# Shaping a minibinder against alkylmercury lyase

The target is bacterial alkylmercury lyase: MERADIDLRNATYQRFVELGRAPTAAEVGATIGVGEDGVRAGWRRLHDAHALVLDDAGDIRMANPFAARPTDFRVEAGRRTWYANCAWDAFGIGAALHADSRFETHCPDCQDRIEISVHDGRPDDASPVFHVLVPAARWWSDIGFT

The starting minibinder is: MSFHVNLEKYKKYRKKAIKDKEESEAYAILMLIQQAGKEEVEKIFNISEKTKELIEEYEKLEESIYMKPDDIVLPILIFNKEFLNL

In silico complex, binder last:
């Protein structure tokens, strides 16, 4: 990745963290002094390099570990809340922020609410079990982790 | 990939499929490799020979798997702190 693309990725993530939601191209552009079209062109390059995921409109859909739209994984870290795409990413948000976190979700089998707090990288409740549904032999043909 | 399990349901469905700590760590590293590529993961992790053998086995696994949160959180923590550098 070129230096300008790295700077754009970092600015995009910074705004995501500050806002508690995915930033618009205009919001990122205002931060770094780049026109909205320049931001969108850079985001397209980042998407092609698998550093961000854009939706069909060219807006942020996912910036791992953050989801742009609400999911069943709601994560609180510091004084803000984000959404993660899955249980894996839910642990990733606190880690990426270097912060303790708490997230909630629901078991897909019984709909029971699951709440886990993470302190110093350790979950307070080990009773839930991760289920990686898609077998590893199929990840590349089944679009991987999503 | 979306996964969560209530422990009570786990006893009914897949108990023997829960990986132990060493197996879970290897599987977590394999997931990171799929996510970010082998080169990026090897910059962050010193992957032991035993772990490499487990990864080779798990790349061919045709089953879904279950793991404990305690056994995969550390690789997730290390990778996200180093790779994202937020």
């Amino acid at each position: 990745m070129e230096r300008a693309d790295i700077d754009l990725r970092n600015a995009t993530y910074q705004r995501f963290v500050e806002l508690g939601r995915a930033p618009t191209a205009a919001e990122v552009g205002a931060t770094i002094g780049v026109g909205e079209d320049g931001v969108r062109a850079g985001w397209r390059r980042l998407h092609d390099a698998h550093a961000l995921v854009l939706d069909d409109a060219g807006d942020i859909r996912m910036a791992n570990p953050f989801a742009a739209r609400p999911t069943d994984f709601r994560v609180e870290a510091g004084r803000r809340t984000w959404y993660a795409n899955c249980a894996w990413d839910a642990f990733g948000i606190g880690a990426a922020l270097h912060a303790d976190s708490r997230f909630e979700t629901h078991c897909p089998d019984c709909q029971d609410r699951i709440e886990i707090s993470v302190h110093d990288g350790r979950p307070d409740d080990a009773s839930p079990v991760f289920h990686v549904l898609v077998p590893a032999a199929r990840w590349w043909s089944d679009i991987g982790f999503t | 990939m979306s996964f969560h399990v209530n422990l009570e349901k786990y006893k009914k469905y897949r108990k023997k499929a829960i990986k132990d700590k060493e197996e879970s760590e290897a599987y977590a590293i394999l997931m990171l490799i799929q996510q970010a590529g082998k080169e990026e993961v090897e910059k962050i992790f010193n992957i032991s020979e035993k772990t490499k053998e487990l990864i080779e086995e798990y790349e061919k696994l045709e089953e879904s798997i279950y793991m404990k949160p305690d056994d995969i959180v550390l690789p997730i923590l290390i990778f996200n702190k180093e790779f994202l550098n937020l």

Every structure here is predicted, and every effect comes from comparing modelled interfaces, not from measurement.

## The binder's strands and neighboring loops

In the first trial, introducing S64I is predicted to lower binding. The loop serine hydrogen-bonds to target H131 and rests against both H131 and L133. Isoleucine still touches H131 but cannot make that bond, and it loses L133, which suggests that a small polar side chain fits better.

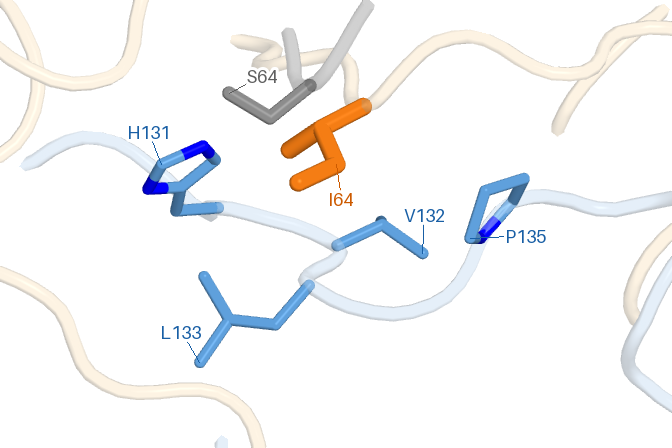
S64I near target H131 and L133, with the old side chain in gray, the new one in orange and target residues in blue. Here and below, any dashes link polar atoms that lie close in one sampled model; only those that persist from model to model count as bonds in the text.

In the K9Q variant, predicted recognition of the target is poorer than in the parent sequence, the best design so far. This loop lysine only grazes target C110, yet with glutamine the binder cannot be placed reliably. So slight a contact does not explain the drop.

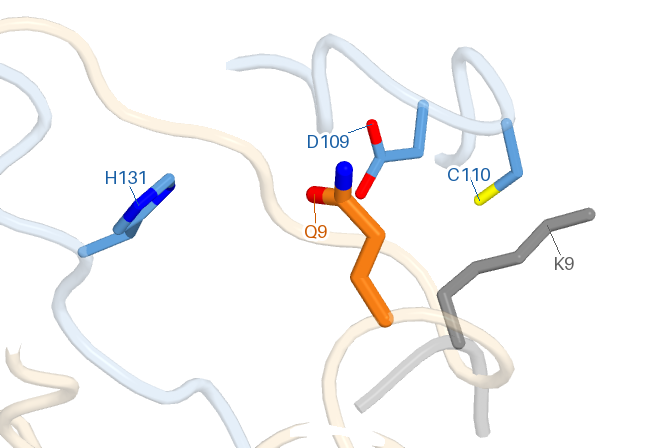
K9Q laid onto the parent pose, beside target D109, C110 and H131.

Pairing V5M in the first strand with L30F in the second helix sends predicted affinity down. M5 only brushes target V129, and F30 makes less contact with target A136 than leucine does. Binder M1 also loses its hold on target V132 and T146. Either mutation could be responsible.

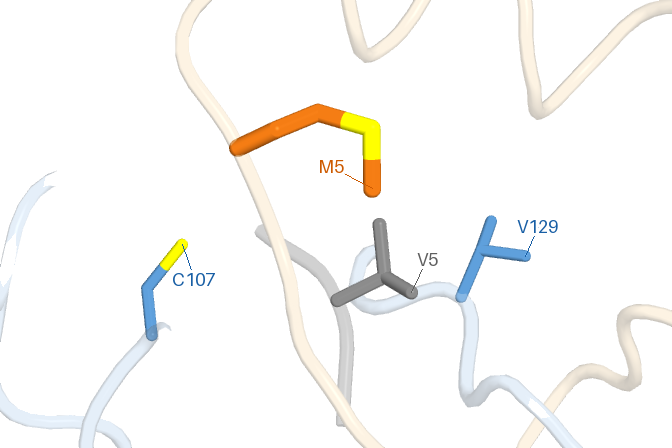
V5M near target C107 and V129, with the parent laid onto the new pose.

With H4K and I65L, the binder is expected to bind far less tightly. In the parent sequence, loop residue H4 lies against target C107 and P108, while I65 in the second strand forms a backbone hydrogen bond with target V132. The variant has no dependable pose from which to read new contacts.

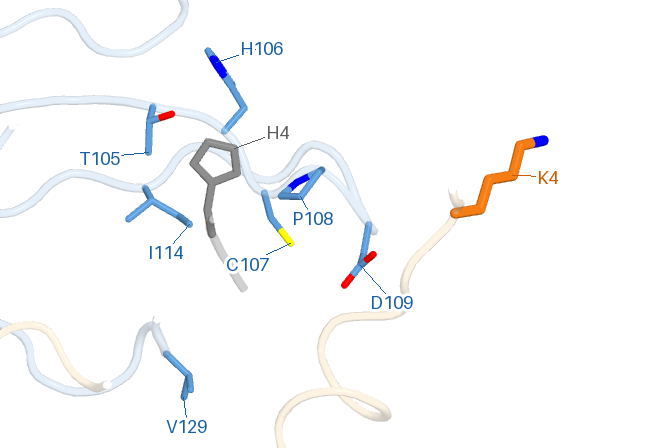
H4K laid onto the parent pose, near target C107, P108 and D109.

## The helices and the N-terminal segment

Introducing V73F should leave predicted binding about the same. In the binder's last helix, valine touches target F91 and P123, whereas phenylalanine leaves F91 and lies along target G121, R122 and P123. The larger ring appears to trade one contact surface for another, and the parent sequence keeps valine.

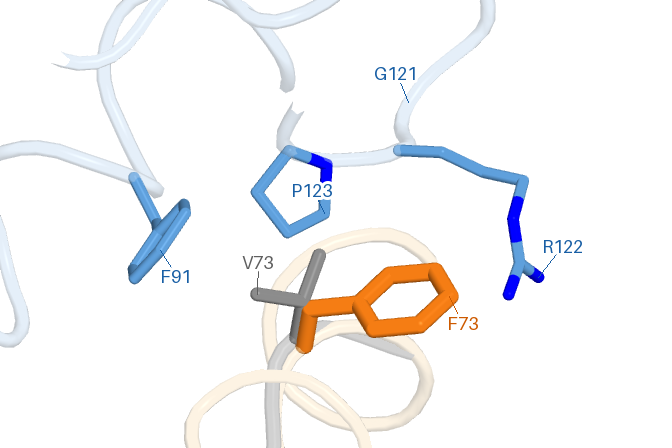
V73F among target F91, G121, R122 and P123.

In the variant carrying H4K alone, modelled recognition is far poorer than in the parent sequence. Again no reliable pose emerges, so this mutation is damaging even without I65L. A flexible, charged lysine may be a poor substitute for the histidine ring against target C107 and P108.

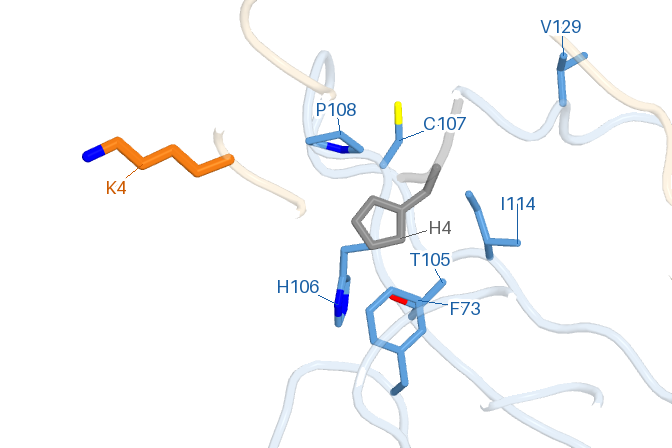
H4K overlaid on the parent pose, with target C107, P108 and I114.

Predicted affinity falls sharply for I65K, M67F, L77K and N80W together. The original I65 and M67 pair with the target backbone at V132 and F130, while L77 and N80 meet the target helix around A95. Lysines in place of hydrophobic residues, or tryptophan against that helix, could each be costly, but the pose is too uncertain to tell.

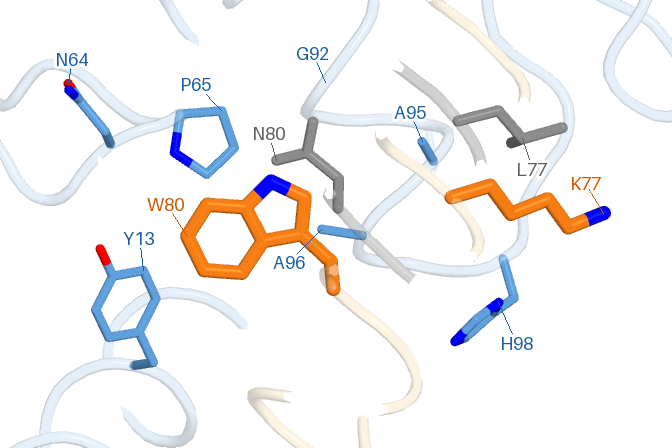
N80W and L77K near target G92, A95, A96 and H98.

With Q35N, the binder is expected to bind less tightly. Glutamine in the second helix hydrogen-bonds to target W88, while asparagine, one methylene shorter, bonds to target N64 instead. Both carry an amide, so reach probably makes the difference.

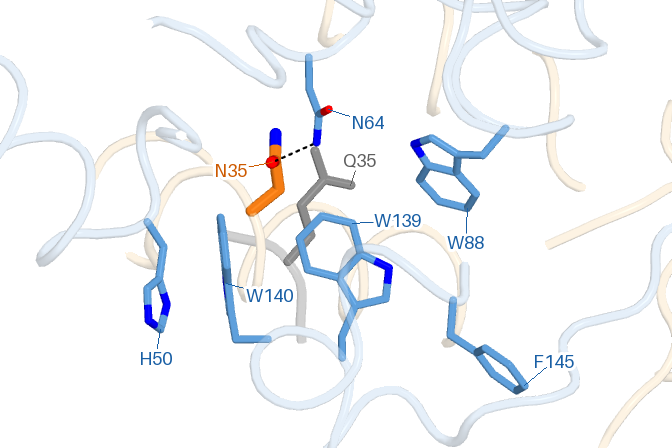
Q35N with target N64, W88 and W139.

Introducing H4W and I18K is predicted to weaken binding. Tryptophan leaves the histidine's site for a hydrophobic patch of target A87, F91, F103, P128 and F130, while K18 gives up the loop isoleucine's contact with target V129. Extensive new packing does not guarantee a gain, though this trial cannot separate the two mutations.

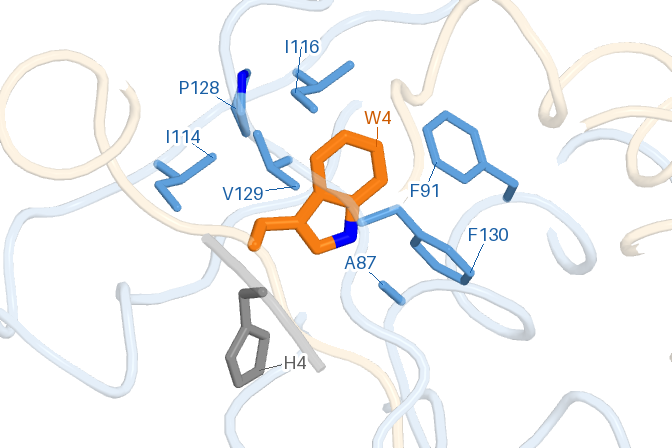
H4W beside target A87, F91, P128 and F130.

In the variant combining A28G, Y66E, V73N and K81T, computed recognition is far poorer than in the parent sequence. A28 originally meets target W88, Y66 covers target V129 and H131, and V73 and K81 touch target F91 and H98, respectively. The variant cannot be placed with confidence. Lost nonpolar surface and a helix loosened by glycine are both plausible causes.

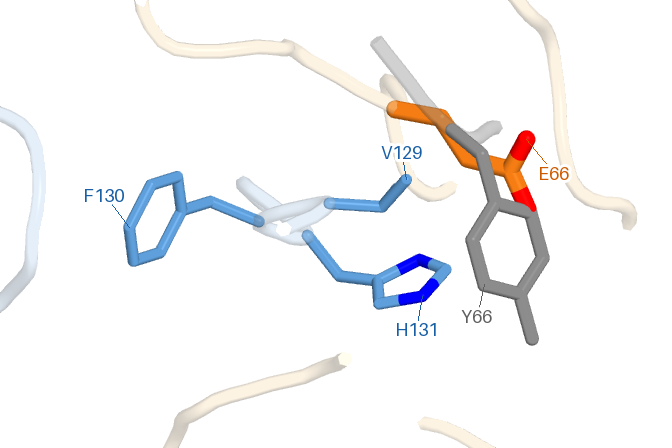
Y66E next to target V129, F130 and H131.

The pairing of N6W and Q34S brings a steep drop in predicted affinity. N6 in the first strand has no stable target partner, while Q34 in the second helix leans on target W139. The variant's pose is unresolved, so added bulk at one site and lost reach at the other both remain suspects.

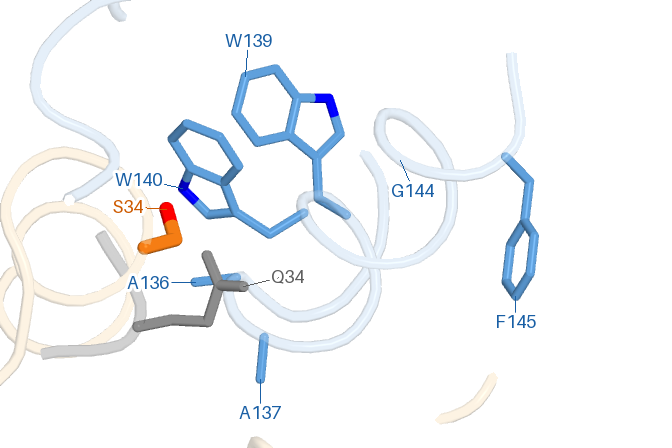
Q34S near target A136, W139 and W140.

With L30I and K81E, binding is expected to be much weaker. The parent sequence sets L30 against target A136 and K81 against target H98, and the variant yields no trustworthy arrangement. Branching near a helical backbone or reversing a charge might be to blame, but neither is tested alone.

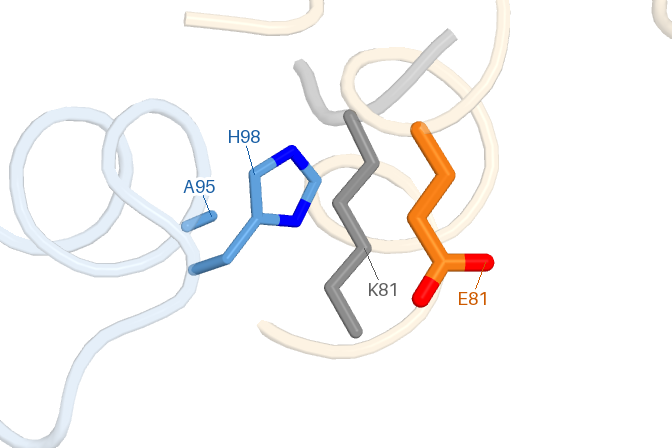
K81E beside target A95 and H98.

## The surface around target F130 and H131

Introducing P69M is predicted to raise binding. At the start of the binder's last helix, proline touches target F91 and P128. Methionine keeps both and extends to target I116, A126 and F130, so its long, flexible side chain probably fills this hydrophobic patch more fully. Further along, binder K81 and N85 gain hydrogen bonds to target H98. P69M joins the parent sequence.

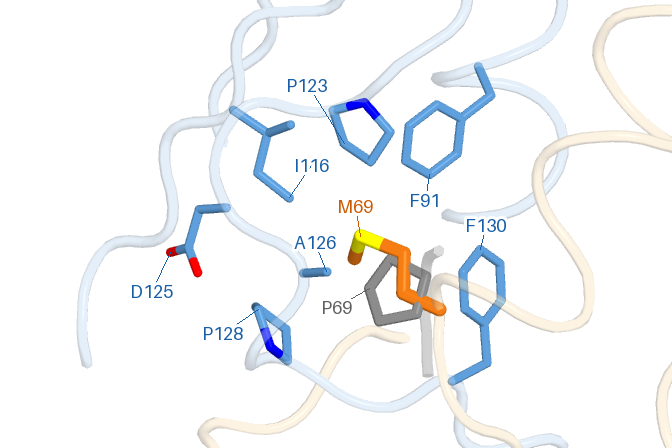
P69M among target F91, I116, A126, P128 and F130.

In the variant adding S2F, L7K, Y10Q and E59M, predicted recognition improves over the parent sequence. Where glutamate only skims target A137, M59 makes a backbone hydrogen bond to it and rests on target W140. Q10 bonds to target S127, whereas tyrosine has no steady partner in the current parent sequence.

F2, however, loses the serine's contact with target P108 and its backbone bond to target H131, and position 7 has no stable contact before or after. No single mutation can take the credit, and all four carry forward.

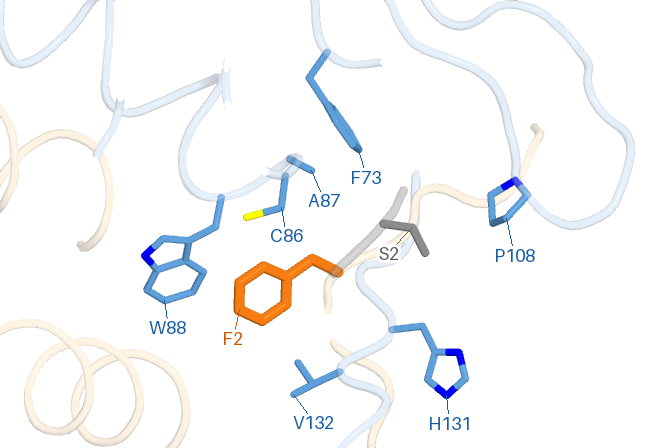
S2F near target F73, A87, P108 and H131.

Predicted affinity goes down when F3P, H4L, K7L and I65L are made together. P3 adds a backbone bond to target H131, L4 spreads from target I114 onto A87, F103, T105 and F130, L7 meets target V129, and L65 keeps the backbone bond to target V132. Meanwhile, hydrogen bonds from binder Q10 to target S127 and from binder Y13 to target D109 disappear. These mixed changes do not clearly explain the decline, and the set is dropped.

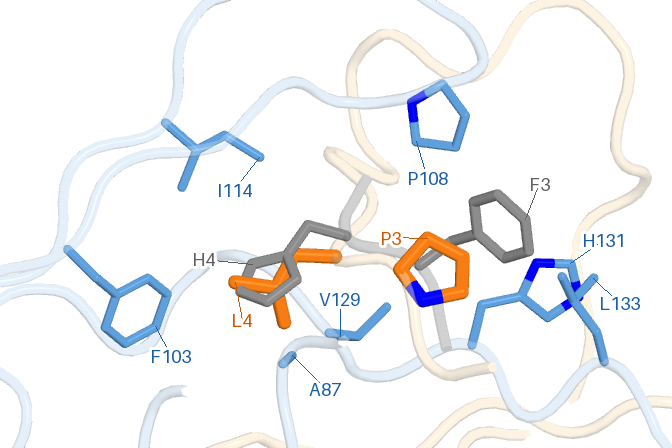
H4L and F3P with target A87, F103, P108, I114 and H131.

With N6Y and I65V, the binder is expected to bind more tightly. N6 touches target C110, whereas tyrosine lies across target C107, P108, D109 and H131 and makes a backbone bond to target V129. V65 preserves the backbone pairing with target V132. The broad aromatic ring is a tempting explanation, but its effect is not isolated. Both mutations enter the parent sequence.

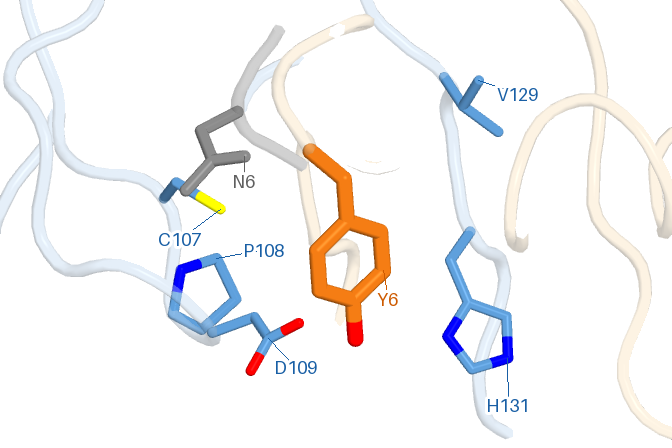
N6Y near target C107, P108, D109, V129 and H131, with the parent laid onto the new pose.

Introducing K7L alone is predicted to strengthen binding. In the parent sequence, this strand lysine now lies against target C107, D112 and I114. Leucine instead settles among target A87, F103, I114, P128 and F130, a setting that likely favors an uncharged, hydrophobic side chain.

The mutation is kept, restoring the starting residue. Leucine has no steady contact here in an earlier parent sequence, and K7L also appears in a losing combination, so its value seems to depend on how its neighbors position the strand.

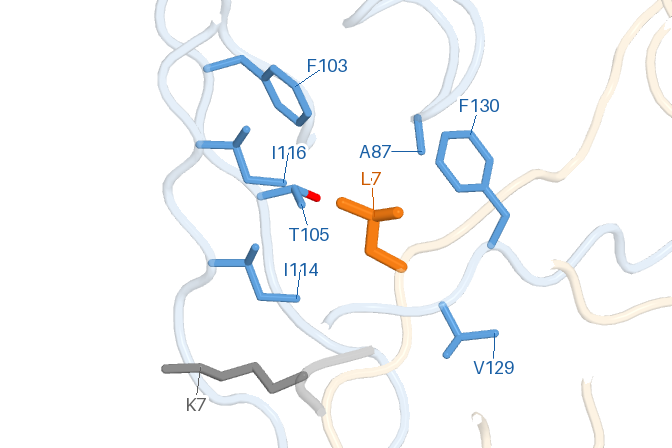
K7L among target A87, F103, I114 and F130, with the parent laid onto the new pose.

## The edge at target H98

In the K81Y variant, predicted recognition is about equal to that of the parent sequence. Like lysine, tyrosine touches target A95 and H98 and keeps a backbone-mediated hydrogen bond to H98. The ring appears to add little, and lysine stays.

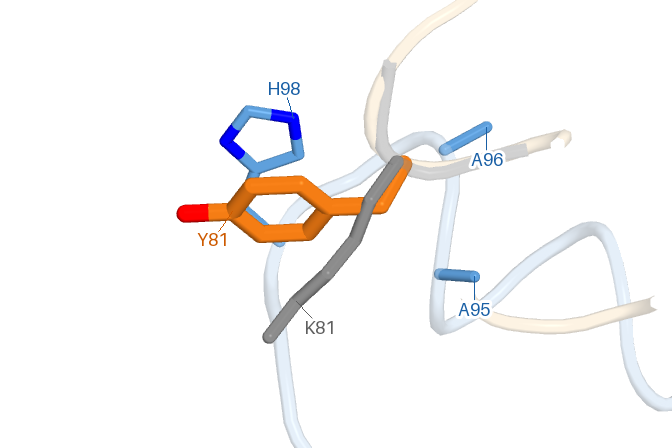
K81Y beside target A95, A96 and H98.

## The whole interface

The best design carries S2F, N6Y, Y10Q, E59M, I65V and P69M. Its interface is modelled with confidence, and it is predicted to bind far better than the starting design.

Its sequence is: MFFHVYLEKQKKYRKKAIKDKEESEAYAILMLIQQAGKEEVEKIFNISEKTKELIEEYMKLEESVYMKMDDIVLPILIFNKEFLNL

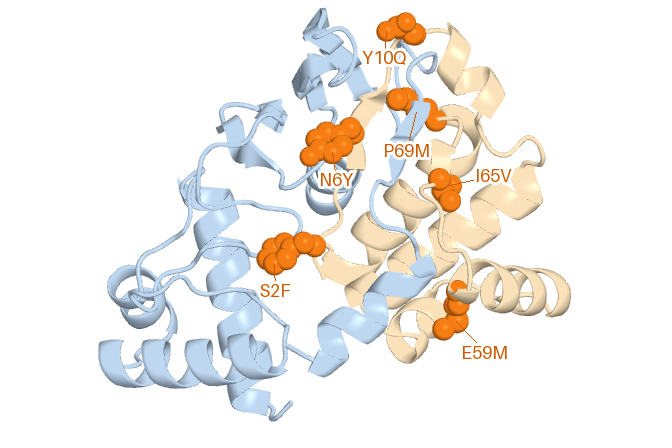
The final complex, with the target in pale blue, the binder in pale orange and side chains that differ from the start as orange spheres.

The predictions favor a binder that pairs its backbone with the target stretch from V129 to L133, using positions 4, 6, 8, 65 and 67, and fills the hydrophobic surface around target F130. Leucine at 7 and methionine at 69 have the clearest support, since each improves predicted binding as a single mutation. Tyrosine at 6 and methionine at 59 also fit, although their evidence comes from combinations.

Around that center, the model places nonpolar binder residues A28, M31, L32, I72 and I76 against target W88. The predictions also favor particular polar side chains: serine at 64 for target H131, and glutamine at 35, long enough to reach target W88. Binder positions 73 and 81 accept the aromatic residues tried, without a clear gain.

They disfavor lysine at binder position 4, glutamine at 9, asparagine at 35 and isoleucine at 64. Combinations that put charges on packing residues such as I65, Y66 and L77 also fare badly. Added hydrophobic bulk looks most useful where it reaches a nonpolar patch while keeping the residue's existing partners, as methionine does at 69.